The target is a histidine kinase from Pseudomonas oryzihabitans.

Target sequence: MTDFEQRGDALTGAACPNNQFAMLDLMDDFKRVQADLARRMQARDEAMVQLFKALDTSLPMLQALAQIVDRRVTDPSLKRAAELMTTELAQLESWLAHCMQVCVSGPGGE

Starting binder: MSEVDKILKKMLEISIKAKDVVDEIYDALKEALKNGDSEDKEVIKEIVDALGDQREASSDLIKKVKKVLKL

Every structure and binding outcome here is a computer prediction, not a measurement.

Gain, loss or no change from p.Val4Lys + p.Val21Ile?

Prediction: a large gain. On the binder's first helix, Val4 only grazes the target, whereas Lys4 forms a salt bridge with target Asp45 and packs against Met48 and Arg44, despite the latter's positive charge. Ile21 keeps valine's contacts with target Met85 and Glu88 and also reaches Leu92. Either substitution could be responsible. This mutant becomes the parent sequence, the best design so far and the base for further changes.

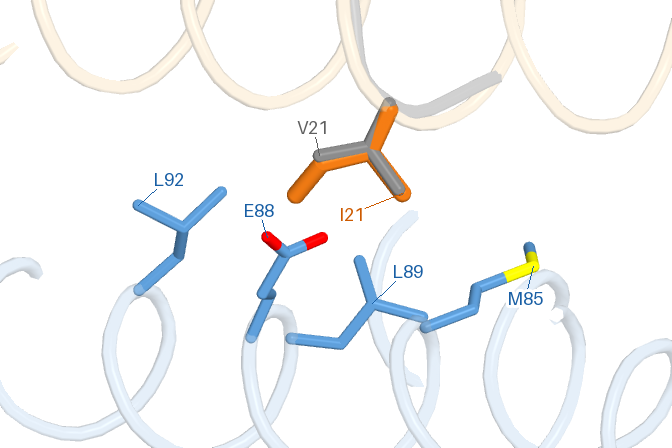
The p.Val21Ile site, with the old side chain in gray, the new one in orange, and target Met85, Glu88, Leu89 and Leu92 in blue. These views use one predicted model apiece and draw its polar contacts as dashes; only those that persist from model to model count as bonds in the text.

Does p.Ile7Val + p.Lys10Ile bind more poorly than the parent sequence?

Prediction: no, binding is comparable. The shorter Val7 keeps target Met48 but trades Val102 and Cys103 for Cys99. Ile10 packs on target Trp95 and Cys99, where lysine made little contact. These shifts may offset each other, and the parent sequence stays.

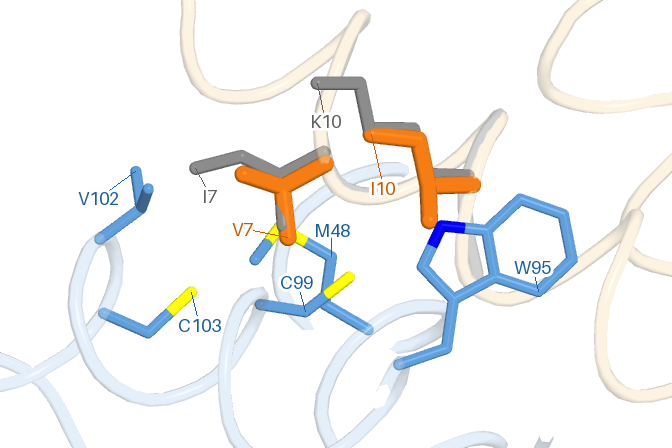
The p.Ile7Val + p.Lys10Ile sites with target Met48, Trp95, Cys99, Val102 and Cys103.

How does p.Lys10Arg + p.Asp40Gly rate as a modification?

Prediction: very harmful, most likely. No reliable bound arrangement emerges, so the pair is dropped. In the parent sequence, Asp40 on the second helix packs on target Val73 and Thr74 and hydrogen-bonds to Thr74. Glycine has no side chain to do this and tends to destabilize helices. That seems a likelier cause than arginine at the lightly engaged position 10, though neither is tested alone.

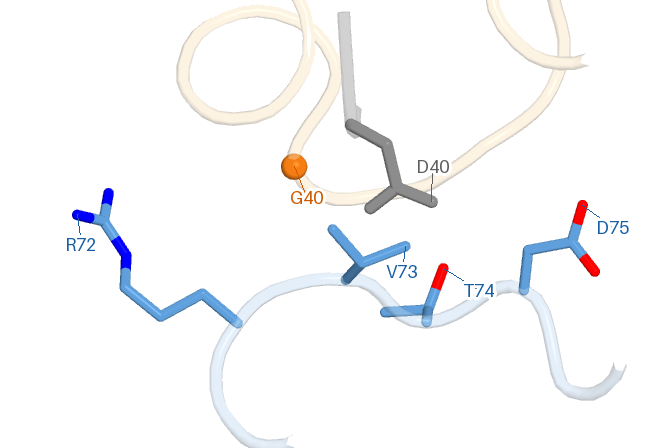
The p.Asp40Gly site, overlaid on the parent's pose, with target Arg72 through Asp75.

Is binding better after p.Asp40Gln, or not?

Prediction: better, yes. Gln40 keeps aspartate's contacts with the target's Val73–Thr74 loop and adds a hydrogen bond to the Arg72 backbone. Glutamine is longer and can donate hydrogen bonds as well as accept them, which probably suits the exposed backbone here. Binder Ile47 and Ala50 also pick up target Ile68 and Leu65, respectively. This is the new parent sequence.

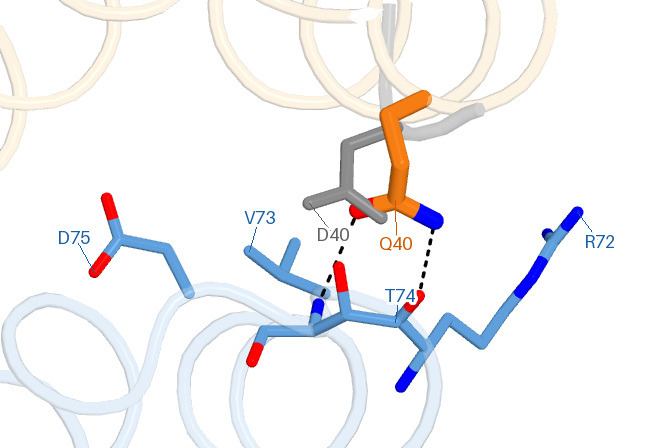
The p.Asp40Gln site with target Arg72 through Asp75.

Imagine a mutant differing from the parent sequence only by p.Glu3Lys. How would its affinity compare?

Prediction: roughly unchanged. Glu3 has no steady target contact, while Lys3 hydrogen-bonds to the backbone of target Val102. An exposed bond at the interface's edge may be worth little, because water competes for it. Glu3 stays.

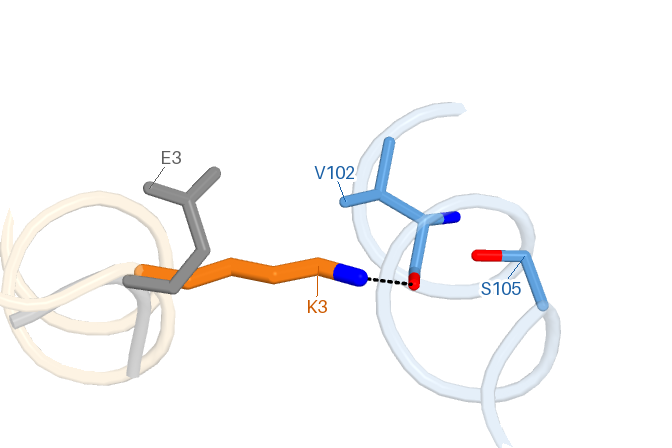
The p.Glu3Lys site with target Val102 and Ser105.

Gain, loss or no change from p.Leu29Ala + p.Val43Ile?

Prediction: essentially no change. Ala29 still touches target Leu78, and Ile43 rests on target Arg72 as valine does. Elsewhere, binder Ile25 gains target Leu78, while binder Ile47 loses target Ile68 and Val69. The packing seems redistributed rather than improved, and neither substitution is kept.

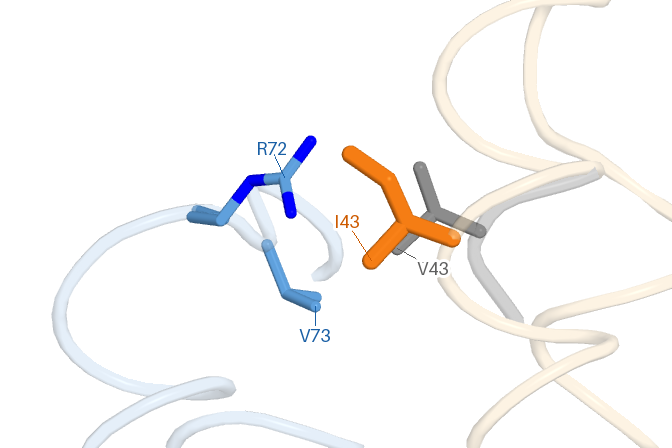
The p.Val43Ile site with target Arg72 and Val73.

Does p.Leu8Arg + p.Gln54Glu bind more poorly than the parent sequence?

Prediction: yes, it does. Leu8 packs on target Ala47 and Met48. Arg8 gives up Ala47 and forms a salt bridge with Asp45, but sits near the like-charged Arg44. Binder Lys4 meanwhile loses its own bridge to Asp45, so arginine may merely displace an existing partner. Glu54 keeps target Met61 and adds a hydrogen bond to Ser58. The pair is set aside.

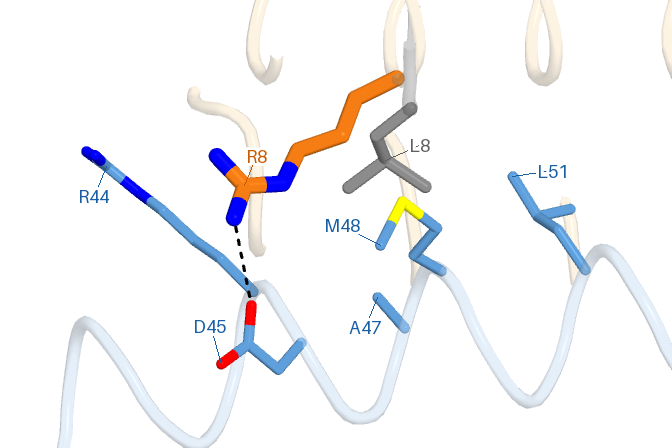
The p.Leu8Arg site with target Arg44, Asp45, Ala47, Met48 and Leu51.

How does p.Gln40Val + p.Ala50Ile rate?

Prediction: very harmful, most likely. Val40 packs on target Arg72 but makes none of glutamine's hydrogen bonds. The bulkier Ile50 touches target Met61 in place of Leu65, and binder Leu29 slips off target Leu78. Losing the polar anchor is a plausible cause, as with glycine earlier, although Ile50 may share the blame. The parent sequence stands.

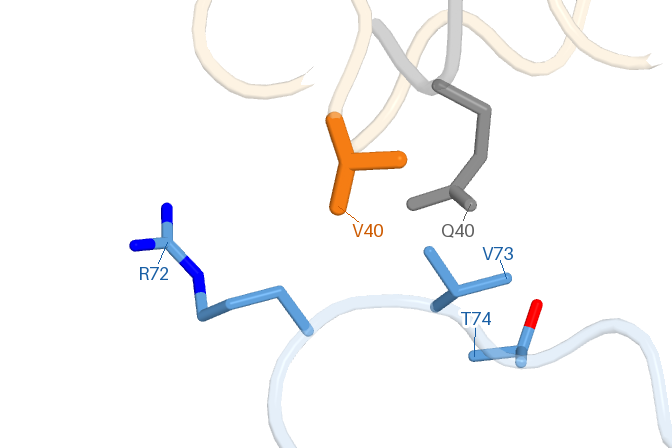
The p.Gln40Val site with target Arg72, Val73 and Thr74.

Is binding better after p.Ile14Met + p.Ala28Arg, or not?

Prediction: no, it's worse. Ile14 sits among target Leu55, Leu92, Trp95 and Leu96. Met14 exchanges Leu55 for Cys99, and its flexible chain may fill this hydrophobic pocket less snugly. Arg28 hydrogen-bonds to target Ser77, where alanine just brushes Leu78, but the pair is not kept.

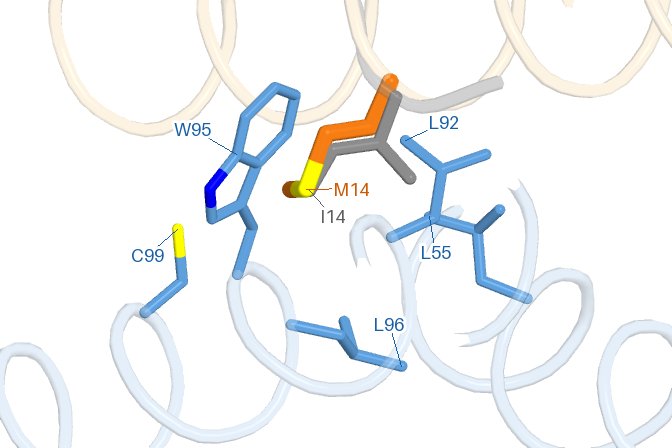
The p.Ile14Met site with target Leu55, Leu92, Trp95, Leu96 and Cys99.

How would affinity compare with p.Ile14Ser + p.Ala28Ile?

Prediction: far lower. The model finds no convincing complex, and the mutant is discarded. Small, polar serine would probably leave isoleucine's greasy pocket unfilled. Both mutants at position 14 also change position 28, however, so extra bulk there could contribute.

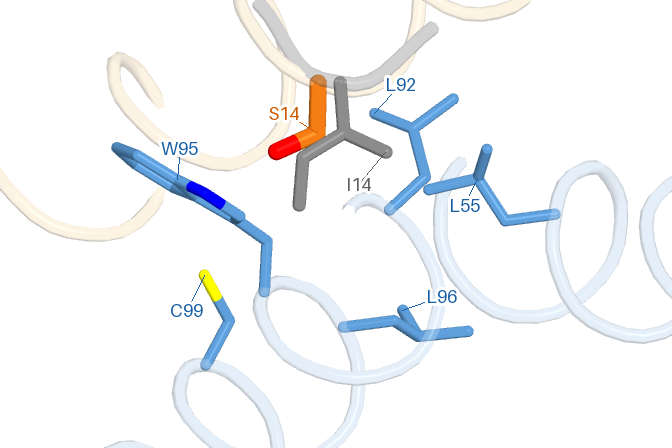
The p.Ile14Ser site with target Leu55, Leu92, Trp95, Leu96 and Cys99.

Gain, loss or no change from p.Ile7Leu + p.Lys70Arg?

Prediction: essentially no change. Leu7 keeps target Met48 and Cys103 and swaps Val102 for Cys99, suggesting that this site accepts several aliphatic shapes. At the binder's tail, Arg70 packs on target Arg40 but shares its positive charge, as lysine does. The parent sequence stays.

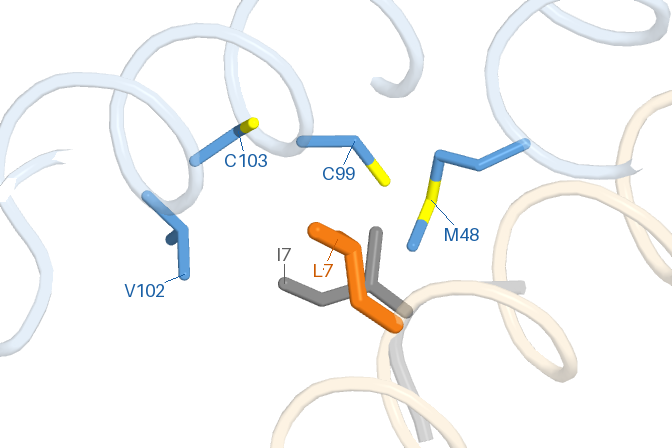
The p.Ile7Leu site with target Met48, Cys99, Val102 and Cys103.

Does p.Lys4Glu + p.Leu61Pro bind more poorly than the parent sequence?

Prediction: yes, it does. Glu4 still touches target Arg44 but loses Met48 and the salt bridge to Asp45, whose charge it now shares. Pro61 keeps target Leu51 and trades Gln50 for Ala54, and proline may strain the second helix. Either could explain the decline, and neither is kept.

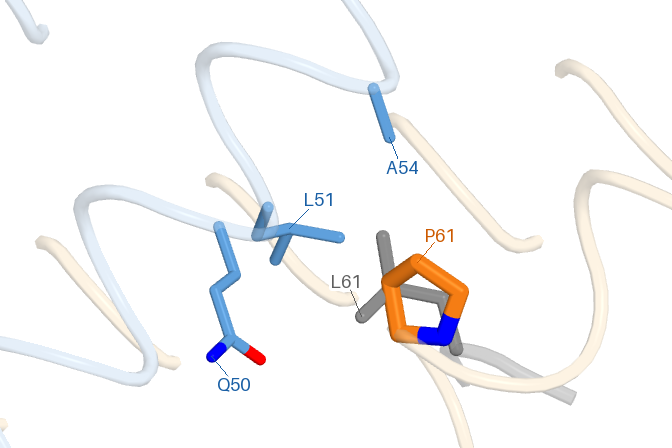
The p.Leu61Pro site with target Gln50, Leu51 and Ala54.

How does p.Lys17Glu + p.Val68Glu rate?

Prediction: neutral, most likely. Glu17 keeps target Leu92 but loses Trp95. Glu68 gives up valine's packing on target Arg44 and Ala47 and only grazes Ala43. Binder Leu8 and Val65 pick up Arg44 and Ala47, respectively, which may compensate. The parent sequence stays.

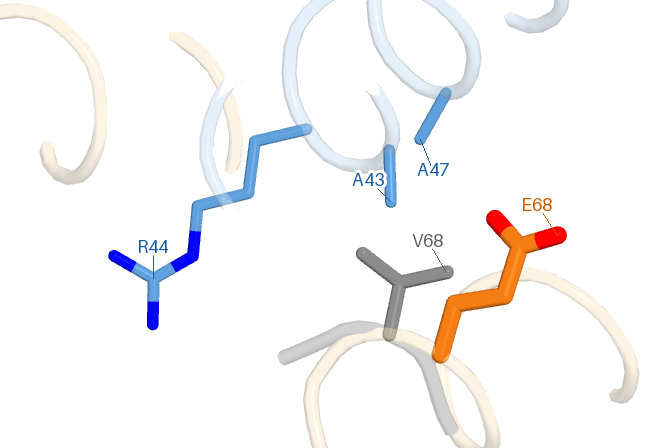
The p.Val68Glu site with target Ala43, Arg44 and Ala47.

Is binding better after p.Leu8Ile + p.Met11Leu, or not?

Prediction: better, yes. Ile8 keeps target Met48 and exchanges Ala47 for Arg44. Leu11 retains methionine's contacts with target Leu51, Phe52 and Cys99 but loses Leu96. The contacts alone don't explain the gain, though less flexible side chains may cost less to fix in place. Both substitutions enter the parent sequence.

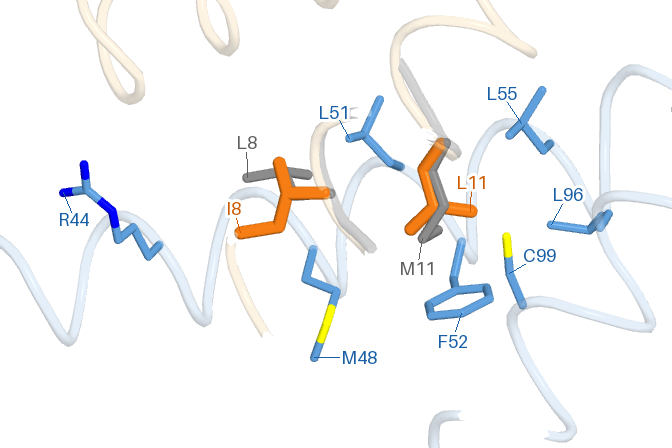
The p.Leu8Ile + p.Met11Leu sites with target Arg44, Met48, Leu51, Phe52, Leu55, Leu96 and Cys99.

How would affinity compare with p.Leu12Phe + p.Leu51Lys?

Prediction: far lower. No dependable binding mode appears, so both are dropped. Binder Leu51 normally packs on target Leu65, and lysine would bring a charge to that hydrophobic surface. Binder Leu12 scarcely meets the target's own Leu51, but a phenylalanine ring could crowd its surroundings. The two effects cannot be separated.

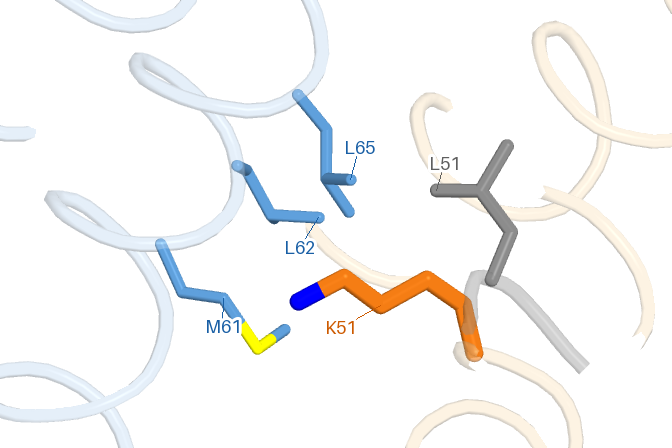
The p.Leu51Lys site, overlaid on the parent's pose, with target Met61, Leu62 and Leu65.

Gain, loss or no change from p.Val65Thr?

Prediction: essentially no change. Val65 packs on target Ala47 and Leu51, whereas the similarly shaped but more polar Thr65 only skims Leu51. Binder Val68 takes up Ala47, perhaps covering the loss. Valine stays.

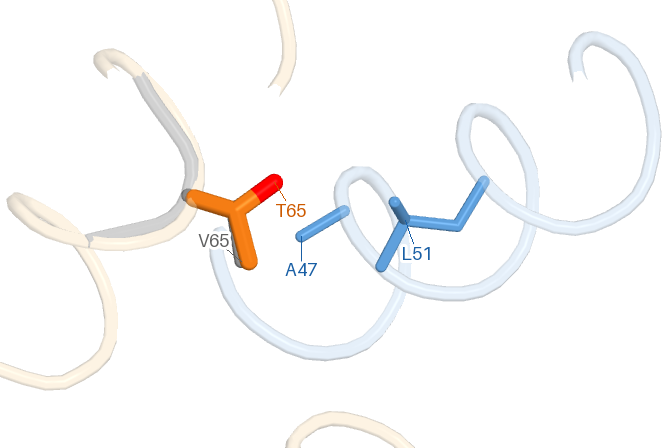
The p.Val65Thr site with target Ala47 and Leu51.

The best design overall carries p.Val4Lys + p.Leu8Ile + p.Met11Leu + p.Val21Ile + p.Asp40Gln. It is predicted to bind far better than the starting binder, with a confidently modelled interface.

Final binder: MSEKDKIIKKLLEISIKAKDIVDEIYDALKEALKNGDSEQKEVIKEIVDALGDQREASSDLIKKVKKVLKL

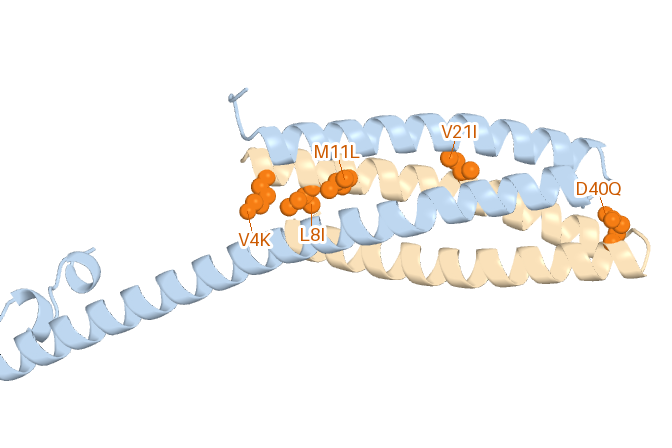
The final complex, with the target in pale blue, the binder in pale orange and the side chains that differ from the start as orange spheres.

For this target, the predictions favor an aliphatic stripe along the binder's first helix. Ile7 and Ile8 cover target Met48, Leu11 meets Leu51 and Phe52, Ile14 fills the pocket by Leu55 and Trp95, and Ile21 and Ile25 rest on Met85. On the second helix, binder Ile47 and Leu51 cover target Leu65, Ile68 and Val69. Polar anchors flank this core: lysine at binder position 4 pairs with target Asp45, and glutamine at 40 hydrogen-bonds to Arg72 and Thr74. Binder positions 3, 7, 17, 65 and 68 appear more forgiving.

The predictions argue against glycine or valine at binder position 40, methionine or serine at 14, a negative charge at 4, a positive charge at 8 or 51, and proline within the second helix. Each warning comes from paired substitutions, so the individual blame remains an inference.